# Substitutions in a minibinder against a GntR family protein

The target is a GntR family bacterial regulatory protein from Bacillota.

Target sequence: MAEHFSGSEKVPFSKILYNFILQKDYKSGDKLPTERELSEHFGVGRSSVREALSGLKALGIIEVRQGSGCYVKEINLASLLLPIQGQLYNKRILVEEIMETRVAIELEIIRLAVKRATPIMLDKIESYLTSVEQDSAQHFAFEQLLAEMAGNRILIMMQSLVHELWRDITSKGWRRRSMEISHQEHLDIFRSIKNRDLPSALTKMENHLLWGVKYFDEMNDPTQS

Starting binder sequence: SSRRRLRKLIAAFLRAMLRLLQEGLDDFIANGNIDDSTRELFELAMDVVTDILNRVERKIDSE

Co-folded model of the target and the binder:
Amino acid sequence: MAEHFSGSEKVPFSKILYNFILQKDYKSGDKLPTERELSEHFGVGRSSVREALSGLKALGIIEVRQGSGCYVKEINLASLLLPIQGQLYNKRILVEEIMETRVAIELEIIRLAVKRATPIMLDKIESYLTSVEQDSAQHFAFEQLLAEMAGNRILIMMQSLVHELWRDITSKGWRRRSMEISHQEHLDIFRSIKNRDLPSALTKMENHLLWGVKYFDEMNDPTQS
Amino acid sequence: SSRRRLRKLIAAFLRAMLRLLQEGLDDFIANGNIDDSTRELFELAMDVVTDILNRVERKIDSE
């Protein structure tokens, strides 16, 4: 039942259904009641239920499994930005703000990673860094391994969103030398983490990320081309 | 504490997301081409982010 009426607005059923999922403590992977059951429970038409489910699906809150029904999904922050996805390309100032936020995220990941590092996780990261597959399109694998070591799921989701935005910017292979320099910088950061030298790890990561922002600005400045 | 700093970072990120969604909705309305379905999608996205933010901020306040 819609319990939060304002005198000037109706609460959309998609919001009512979202709150139902929260109040009933549905977890990722749980099956939702059928359209018919939801229609009967809320006293609304089945077309209204289908519309609400479509909105939840578009934002990645649920998924449809063919022949089985609708299931709750783990929240993906990138999916929540779907309504503005086309606008992100045209907002240069926005990209700079997201990259500043990326710096904060990656530094917090390093703080946790140094604190939580285990020999097994350090060996996994070192094995990746010494692999010869530099031409693969695995641009963020090092940062993702650090995030796994840091072990905070919300930071992982935040990092994933920022990586998707940055990947769109760099998808044209802007600098081959930048990739080689980036790899060496990853090695230097990793050595600091392995030695538990937090100040050095933070400084090196920040410089690494700021260098990427500088190159983005130069590549998009017509006076510099 | 490091736990409080982490929660403040997460809250700031979620507030930035809300600002982006609100600016996007404002731009969409200003262009005069809004349908109810698109507006509701914006509002639902903002509601989800707000719910996560409120949960994070409650933990900050309780510390």
């Amino acid at each position: 039942m819609a319990e939060h009426f304002s005198g000037s607005e109706k609460v959309p059923f998609s919001k009512i259904l979202y709150n139902f999922i929260l109040q009933k403590d549905y977890k990722s992977g749980d099956k939702l009641p059928t359209e018919r059951e939801l229609s009967e429970h809320f006293g609304v038409g089945r077309s209204s239920v289908r519309e609400a489910l479509s909105g939840l699906k578009a934002l990645g809150i649920i998924e449809v499994r063919q022949g089985s029904g609708c299931y709750v999904k783990e929240i993906n922050l990138a999916s929540l930005l779907l309504p503005i996805q086309g606008q992100l390309y045209n907002k240069r100032i926005l990209v700079e703000e997201i990259m500043e936020t990326r710096v904060a995220i990656e530094l917090e990941i390093i703080r946790l990673a140094v604190k939580r590092a285990t020999p097994i996780m350090l060996d996994k990261i070192e094995s990746y860094l010494t692999s010869v597959e530099q031409d693969s399109a695995q641009h963020f694998a090092f940062e993702q391994l650090l995030a796994e070591m840091a072990g905070n799921r919300i930071l992982i989701m935040m990092q994933s969103l920022v990586h998707e935005l940055w990947r769109d910017i760099t998808s044209k292979g802007w600098r081959r030398r930048s990739m080689e320099i980036s790899h060496q910088e990853h090695l230097d950061i990793f050595r600091s983490i392995k030695n538990r030298d937090l100040p050095s790890a933070l400084t090196k990561m920040e410089n690494h990320l700021l260098w990427g922002v500088k190159y983005f600005d130069e590549m998009n400045d017509p006076t510099q081309s | 504490s490091s736990r409080r700093r982490l929660r403040k970072l997460i809250a700031a990120f979620l507030r930035a997301m809300l600002r982006l969604l609100q600016e996007g909705l404002d731009d969409f309305i200003a262009n005069g081409n809004i349908d109810d379905s698109t507006r509701e999608l914006f509002e639902l996205a903002m509601d989800v982010v707000t719910d996560i933010l409120n949960r994070v901020e409650r933990k900050i306040d309780s510390e």

Every structure and effect described here comes from a computed prediction of the interface, not from measurement.

## 1. Candidate p.Arg5Lys/p.Met17Phe/p.Asp51Leu

Will the target be bound less tightly after these substitutions?

Result: Yes, less tightly, the prediction says. Lys5 loses the salt bridge that arginine makes with target Glu108, and Phe17 trades target Leu77 for Leu80. Leu51 gains packing against target Lys15, Tyr18 and Asn19, apparently too little to compensate. The starting design remains the parent sequence, on which the next candidate is built.

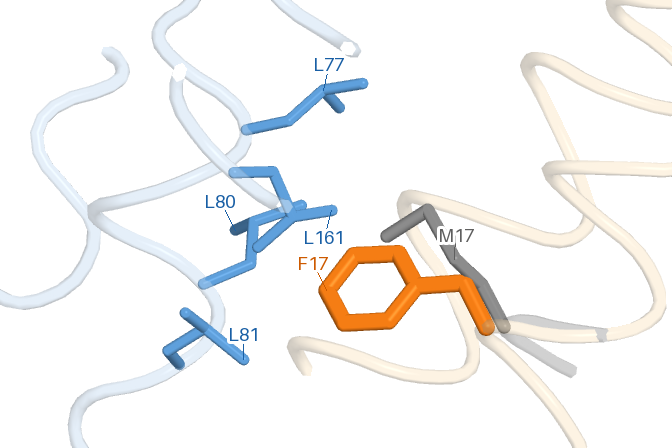
Binder p.Met17Phe near target Leu77, Leu80, Leu81 and Leu161, with the old side chain gray, the new one orange and target residues blue. Here and below, any dashes link polar atoms that lie close in one sampled model; the text follows the consensus of the predictions, so the two can differ.

## 2. Candidate p.Leu6His/p.Leu9Phe/p.Glu40Phe

Would this variant bind less well than the parent sequence?

Result: Yes, it is predicted to bind less well. His6 leaves target Leu155 for Leu112 and a hydrogen bond to the Glu108 backbone. Phe9 adds target Ile105, Leu155 and Met158, while Phe40 adds target Ser14. The broader contact does not explain the decline, and nothing is kept.

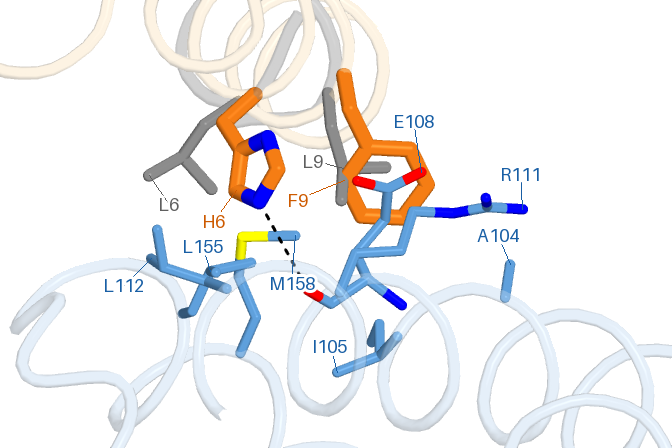
Binder p.Leu6His/p.Leu9Phe near target Glu108, Leu112, Leu155 and Met158.

## 3. Candidate p.Leu14His/p.Leu41Phe/p.Phe42Arg

What happens to affinity when these substitutions enter the binder?

Result: Predicted affinity falls sharply, so the parent sequence stays. Arg42 gives up the ring's packing against target Pro83 and Ile84, Phe41 exchanges target Pro83 for Ala58, and His14 makes no lasting contact. Uncovering that nonpolar target loop is a plausible cause.

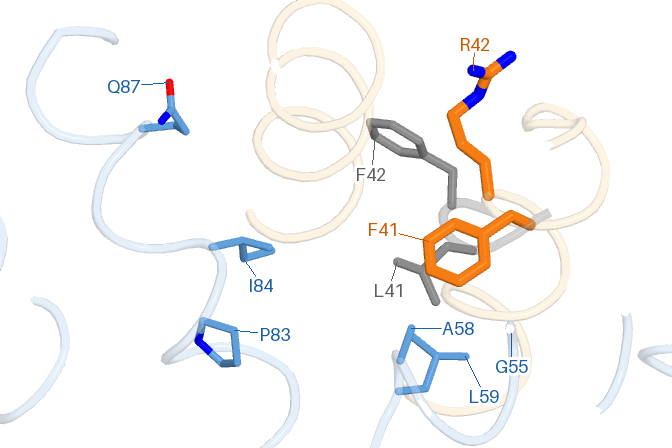
Binder p.Leu41Phe/p.Phe42Arg near target Ala58, Leu59, Pro83 and Ile84.

## 4. Candidate p.Leu9Ser/p.Leu14Phe/p.Leu44Met

Is binding impaired by this combination?

Result: Yes, modelled binding is impaired, and the candidate is dropped. Small, polar Ser9 loses leucine's hold on target Ala104 and Glu108. That may outweigh the gains, as Phe14 reaches target Leu77, Ile154 and Met158, and Met44 adds target Lys15.

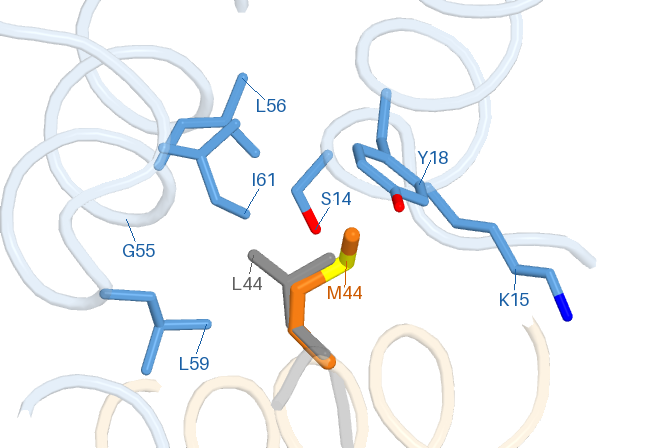
Binder p.Leu44Met among target Ser14, Lys15, Tyr18, Leu56 and Leu59.

## 5. Candidate p.Leu9Arg/p.Ile10Phe/p.Met17Gln/p.Leu44Arg

Will the target be held less tightly after these changes?

Result: Yes, far less tightly in the prediction, and none is kept. The binder cannot be placed reliably, so its new contacts are unknown. In the parent sequence, Leu9, Met17 and Leu44 cover largely nonpolar target surfaces, where charged or polar groups are probably costly to bury.

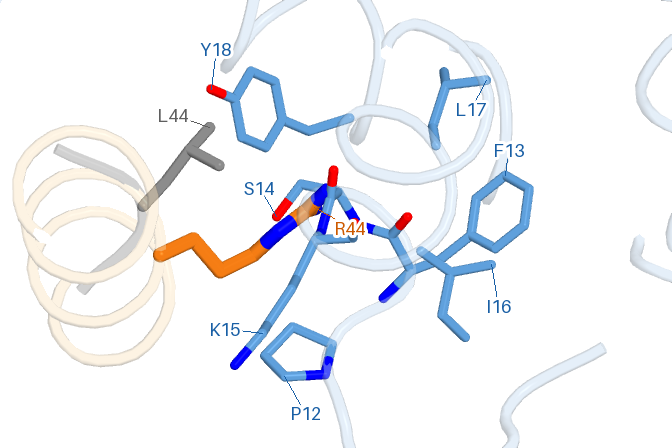
Binder p.Leu44Arg, overlaid on the parent's pose, near target Ser14, Lys15 and Tyr18.

## 6. Candidate p.Glu23Pro/p.Leu44Gln/p.Ala45Val/p.Val48Ile

Would this candidate bind less well than the parent sequence?

Result: Yes, it is expected to bind much less well and is discarded. Again, no trustworthy arrangement emerges. Proline may disrupt the binder's first helix, Gln44 puts a polar group where leucine meets target Tyr18, Leu56 and Leu59, and the larger Val45 and Ile48 could crowd the interface.

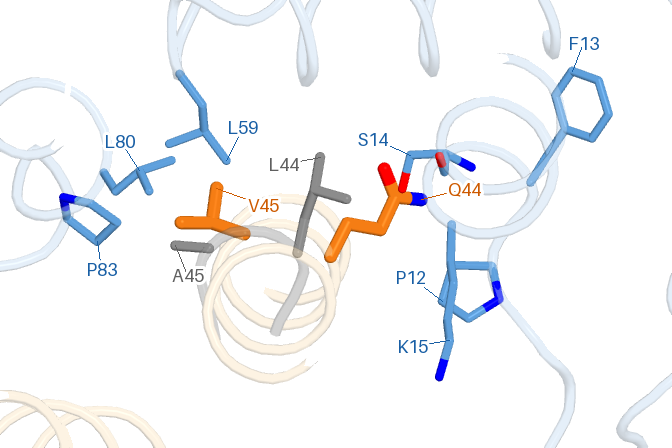
Binder p.Leu44Gln/p.Ala45Val, overlaid on the parent's pose, near target Ser14, Leu59 and Leu80.

## 7. Candidate p.Leu6Ile/p.Leu20Met/p.Asp47Ala/p.Asp51His

What happens to affinity with these substitutions?

Result: Predicted affinity rises, and this becomes the parent sequence. Flexible Met20 keeps target Leu94 and also reaches Leu81 and Ile84. Ile6 shifts from target Leu155 to Glu108, and His51 settles against target Leu22. Ala47 still touches target Lys15 but loses the salt bridge. Added nonpolar packing may explain the gain, though no single substitution can be credited.

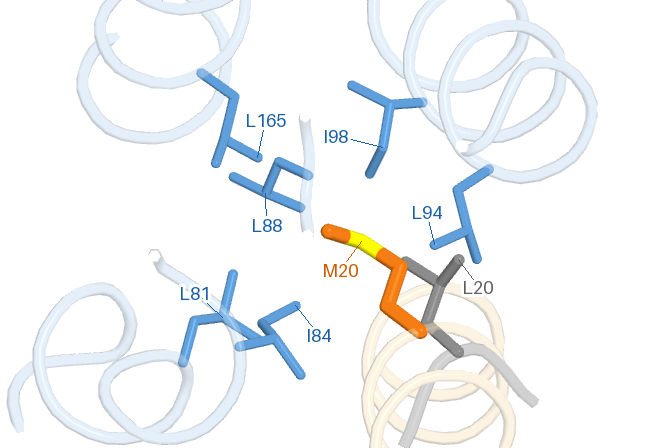
Binder p.Leu20Met among target Leu81, Ile84, Leu88 and Leu94.

## 8. Candidate p.Ser2Arg/p.Arg5His/p.Leu21Gln/p.Glu43Gln

Does this set impair binding?

Result: Yes, computed binding is severely impaired, and the parent sequence stands. His5 loses the salt bridge to target Glu108, although Arg2 forms one instead. Gln21 swaps packing against target Leu81 and Pro83 for a hydrogen bond to the Leu80 backbone, probably a poor trade on this oily surface. Gln43 only grazes target Pro12, as glutamate does.

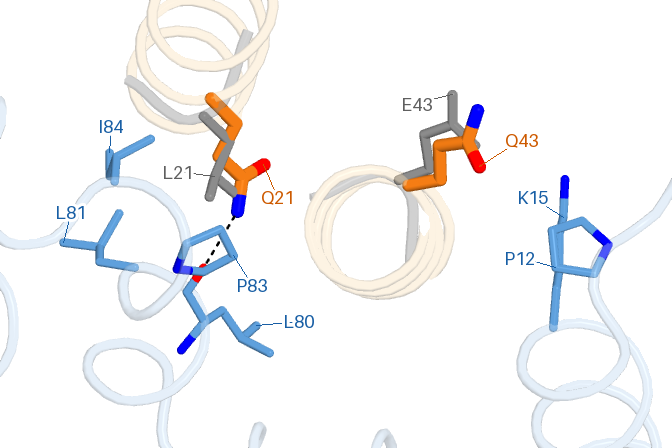
Binder p.Leu21Gln/p.Glu43Gln near target Pro12, Leu80, Leu81 and Pro83.

## 9. Candidate p.Ile10Leu/p.Ser37Arg/p.Glu40Asp/p.Glu43Gln

Will the target be bound less tightly with these replacements?

Result: No, more tightly according to the prediction, and all are carried forward. Leu10 keeps target Met158 but releases Ile154, which binder Ile6 picks up. Asp40 and Gln43 both rest against target Pro12, and Arg37 just reaches target Glu51. A less negative second helix may suit that acidic neighbor.

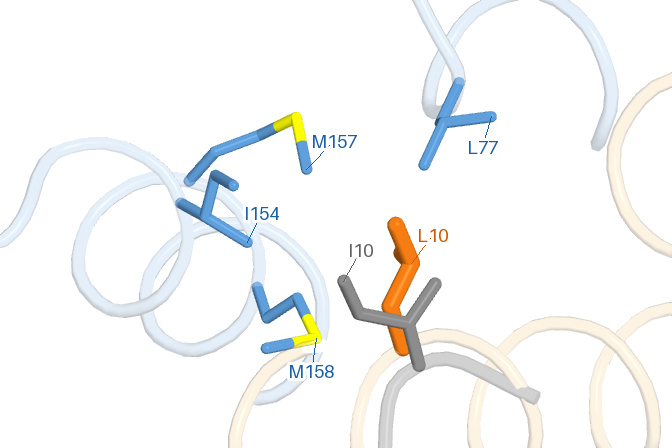
Binder p.Ile10Leu near target Leu77, Ile154, Met157 and Met158.

## 10. Candidate p.Phe13Val/p.Asn33Ser/p.Thr38Gln

Would this variant bind the target less well than the parent sequence?

Result: No, it is predicted to bind better and becomes the parent sequence. Binder Phe13 touches target Leu77, Thr101, Met158, Leu161 and Val162, whereas Val13 retains only Met158. Binder positions 33 and 38 make no stable contact before or after. The contacts do not readily explain the gain, though a smaller side chain might let the helix settle, as binder Met17 now reaches target Leu80.

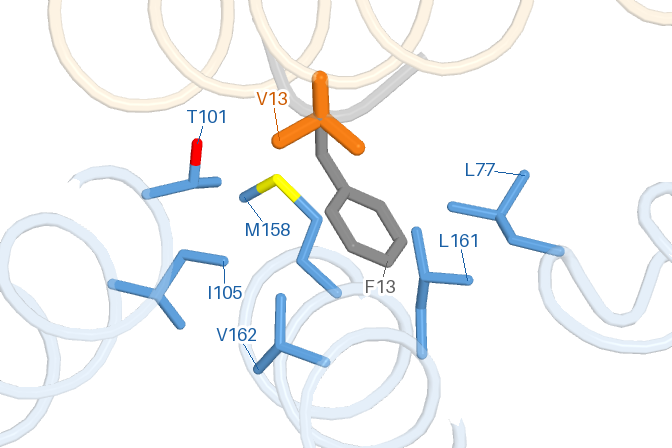
Binder p.Phe13Val among target Leu77, Thr101, Met158, Leu161 and Val162.

## 11. Candidate p.Ser2Tyr/p.Leu21Tyr/p.Arg37Tyr/p.Leu41Val

How does affinity respond to these substitutions?

Result: Computed affinity falls, so none is retained. Each tyrosine forms hydrogen bonding to the target, but Tyr37 forfeits the salt bridge that Arg37 now makes with target Glu51. Val41 loses target Gly55 and Pro83. Tyr21 leaves target Leu81, and binder Met17 loses target Leu77, Leu80 and Leu81, perhaps displaced by the bulky ring nearby.

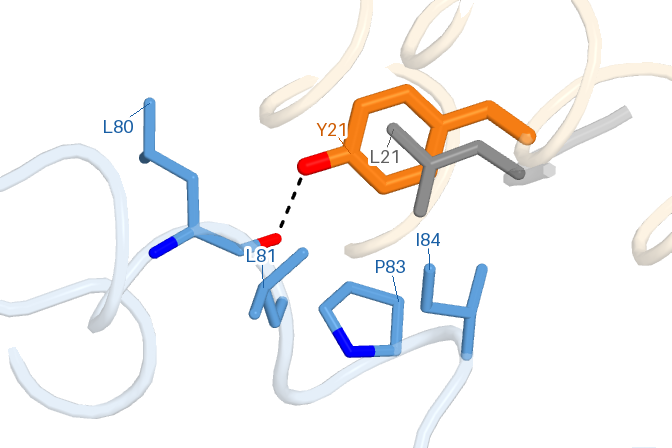
Binder p.Leu21Tyr beside target Leu80, Leu81, Pro83 and Ile84.

## 12. Candidate p.Ile6Glu/p.Leu10Glu/p.Leu41Phe/p.Ala47Met

Is binding impaired by these changes?

Result: Yes, predicted binding is greatly impaired, and the candidate is set aside. Glu6 leaves target Ile154 and Leu155 and, despite a hydrogen bond to target Asn152, sits near the like charge of target Glu108. Glu10 lies against nonpolar target Ile154 and Met158. These charges probably outweigh the wider packing of Phe41 and Met47, although added bulk could also hurt.

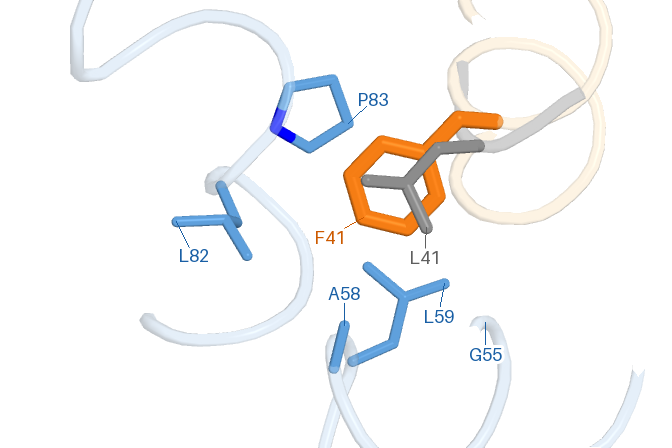
Binder p.Leu41Phe among target Gly55, Ala58, Leu59, Leu82 and Pro83.

## 13. Candidate p.Leu10Phe/p.Met20Leu/p.Ala47Asp/p.His51Asp

Will the target be held less tightly after this combination?

Result: No, about equally tightly in the prediction, so the parent sequence stays. Leu20 gives up methionine's packing against target Ile84, Leu88, Leu94 and Leu165. Meanwhile, Phe10 adds target Leu77 and Met157, Asp47 restores the salt bridge to target Lys15, and Asp51 trades target Leu22 for a hydrogen bond to Tyr18. Gains and losses may cancel.

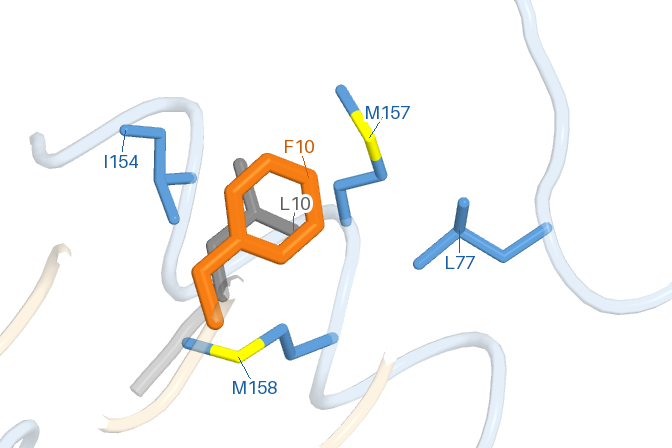
Binder p.Leu10Phe near target Leu77, Ile154, Met157 and Met158.

## 14. Candidate p.Arg5Ser/p.Leu21Ala/p.Ala47Ile

Would this candidate bind less well than its parent sequence?

Result: Yes, far less well as modelled, and it is dropped. Ser5 cannot form the salt bridge with target Glu108, and Ala21 no longer reaches target Leu81 or Pro83. Binder Met20 and Phe42 also lose target Ile84 and Pro83, respectively, suggesting a loosened grip on that loop. Ile47 adds target Tyr18 without rescuing the design.

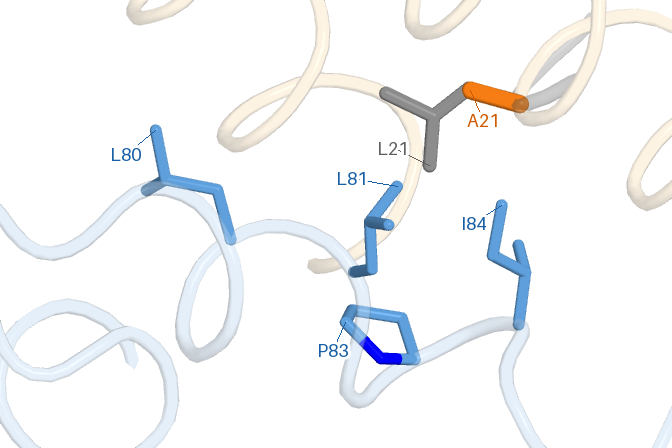
Binder p.Leu21Ala beside target Leu80, Leu81, Pro83 and Ile84.

## 15. Candidate p.Ala16Gly/p.Met20Leu/p.Arg37Glu/p.Lys59Glu

What happens to affinity when this set is introduced?

Result: Predicted affinity holds roughly steady, and the parent sequence is unchanged. Leu20 only brushes target Ile84 and Leu94, Glu37 loses the salt bridge to target Glu51, and binder positions 16 and 59 stay out of contact. Binder Leu10 gains target Met157. Neither Met20 nor Arg37 of the binder therefore appears essential.

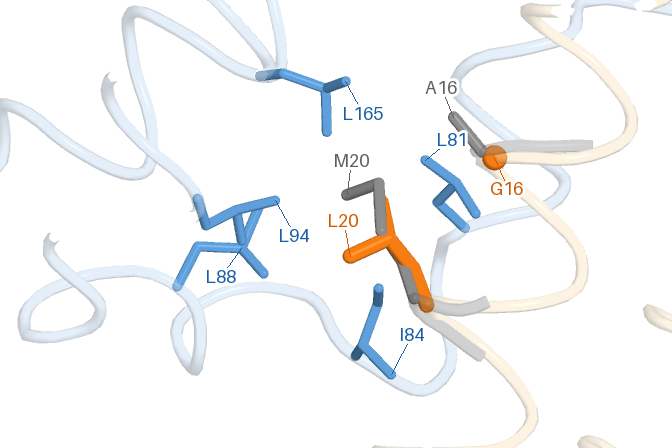
Binder p.Ala16Gly/p.Met20Leu with target Ile84, Leu88, Leu94 and Leu165.

## 16. Candidate p.Ile6Val/p.Leu25Phe/p.Ile60Val/p.Ser62Ala

Do these substitutions impair binding?

Result: No, computed binding is essentially preserved, though they are not adopted. Val6 covers target Ile154 and Leu155 as isoleucine does, and the other substituted positions make no lasting target contact. A new hydrogen bond from binder Gln38 to the target Pro83 backbone brings no evident benefit.

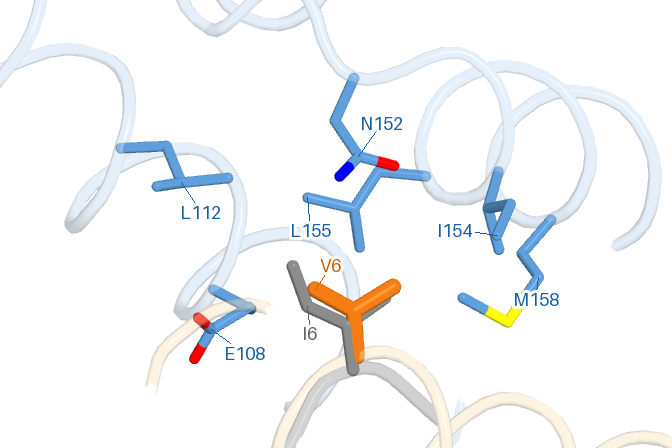
Binder p.Ile6Val near target Glu108, Ile154 and Leu155.

## The final design and what the target wants

Candidate 10 is the best overall and is predicted to bind far better than the start. It combines the substitutions of candidates 7, 9 and 10.

Final binder sequence: SSRRRIRKLLAAVLRAMLRMLQEGLDDFIANGSIDDRQRDLFQLAMAVVTHILNRVERKIDSE

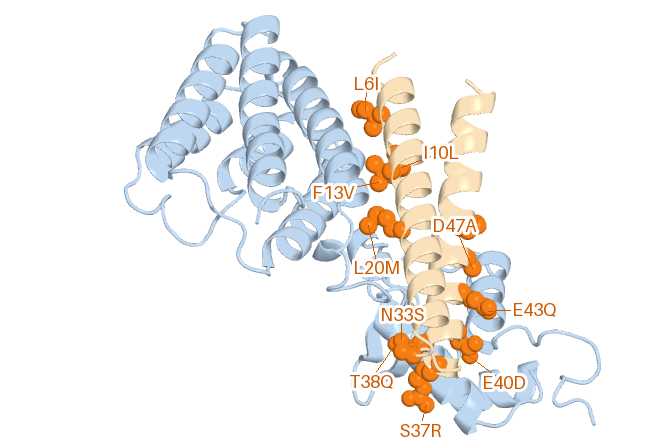
The final complex, with the target pale blue, the binder pale orange and side chains that differ from the start as orange spheres.

Because substitutions always come in groups, these lessons are inferences. On the binder's first helix, the predictions favor nonpolar side chains at positions 6 and 10 against target Ile154, Leu155 and Met158, and leucine at 9 against target Ala104 and Ile105. Valine suffices at 13. Binder Met17 and Leu21 cover the patch around target Leu81, while position 20 accepts methionine or leucine. Binder Arg5 pairs with target Glu108, and every candidate replacing it fares worse.

On the second helix, the predictions favor binder Leu41 and Phe42 around target Pro83, and binder Leu44 between target Tyr18, Leu56 and Leu59. Binder positions 37, 47 and 51 are more forgiving of charge.

The changes to avoid are charged or polar residues at binder positions 6, 9, 10, 17, 21, 42 and 44, resizing Leu21 or Leu41, and probably proline within a helix. Overall, the predictions favor well-fitted, medium-sized nonpolar side chains over extra bulk or hydrogen bonds gained at the cost of packing.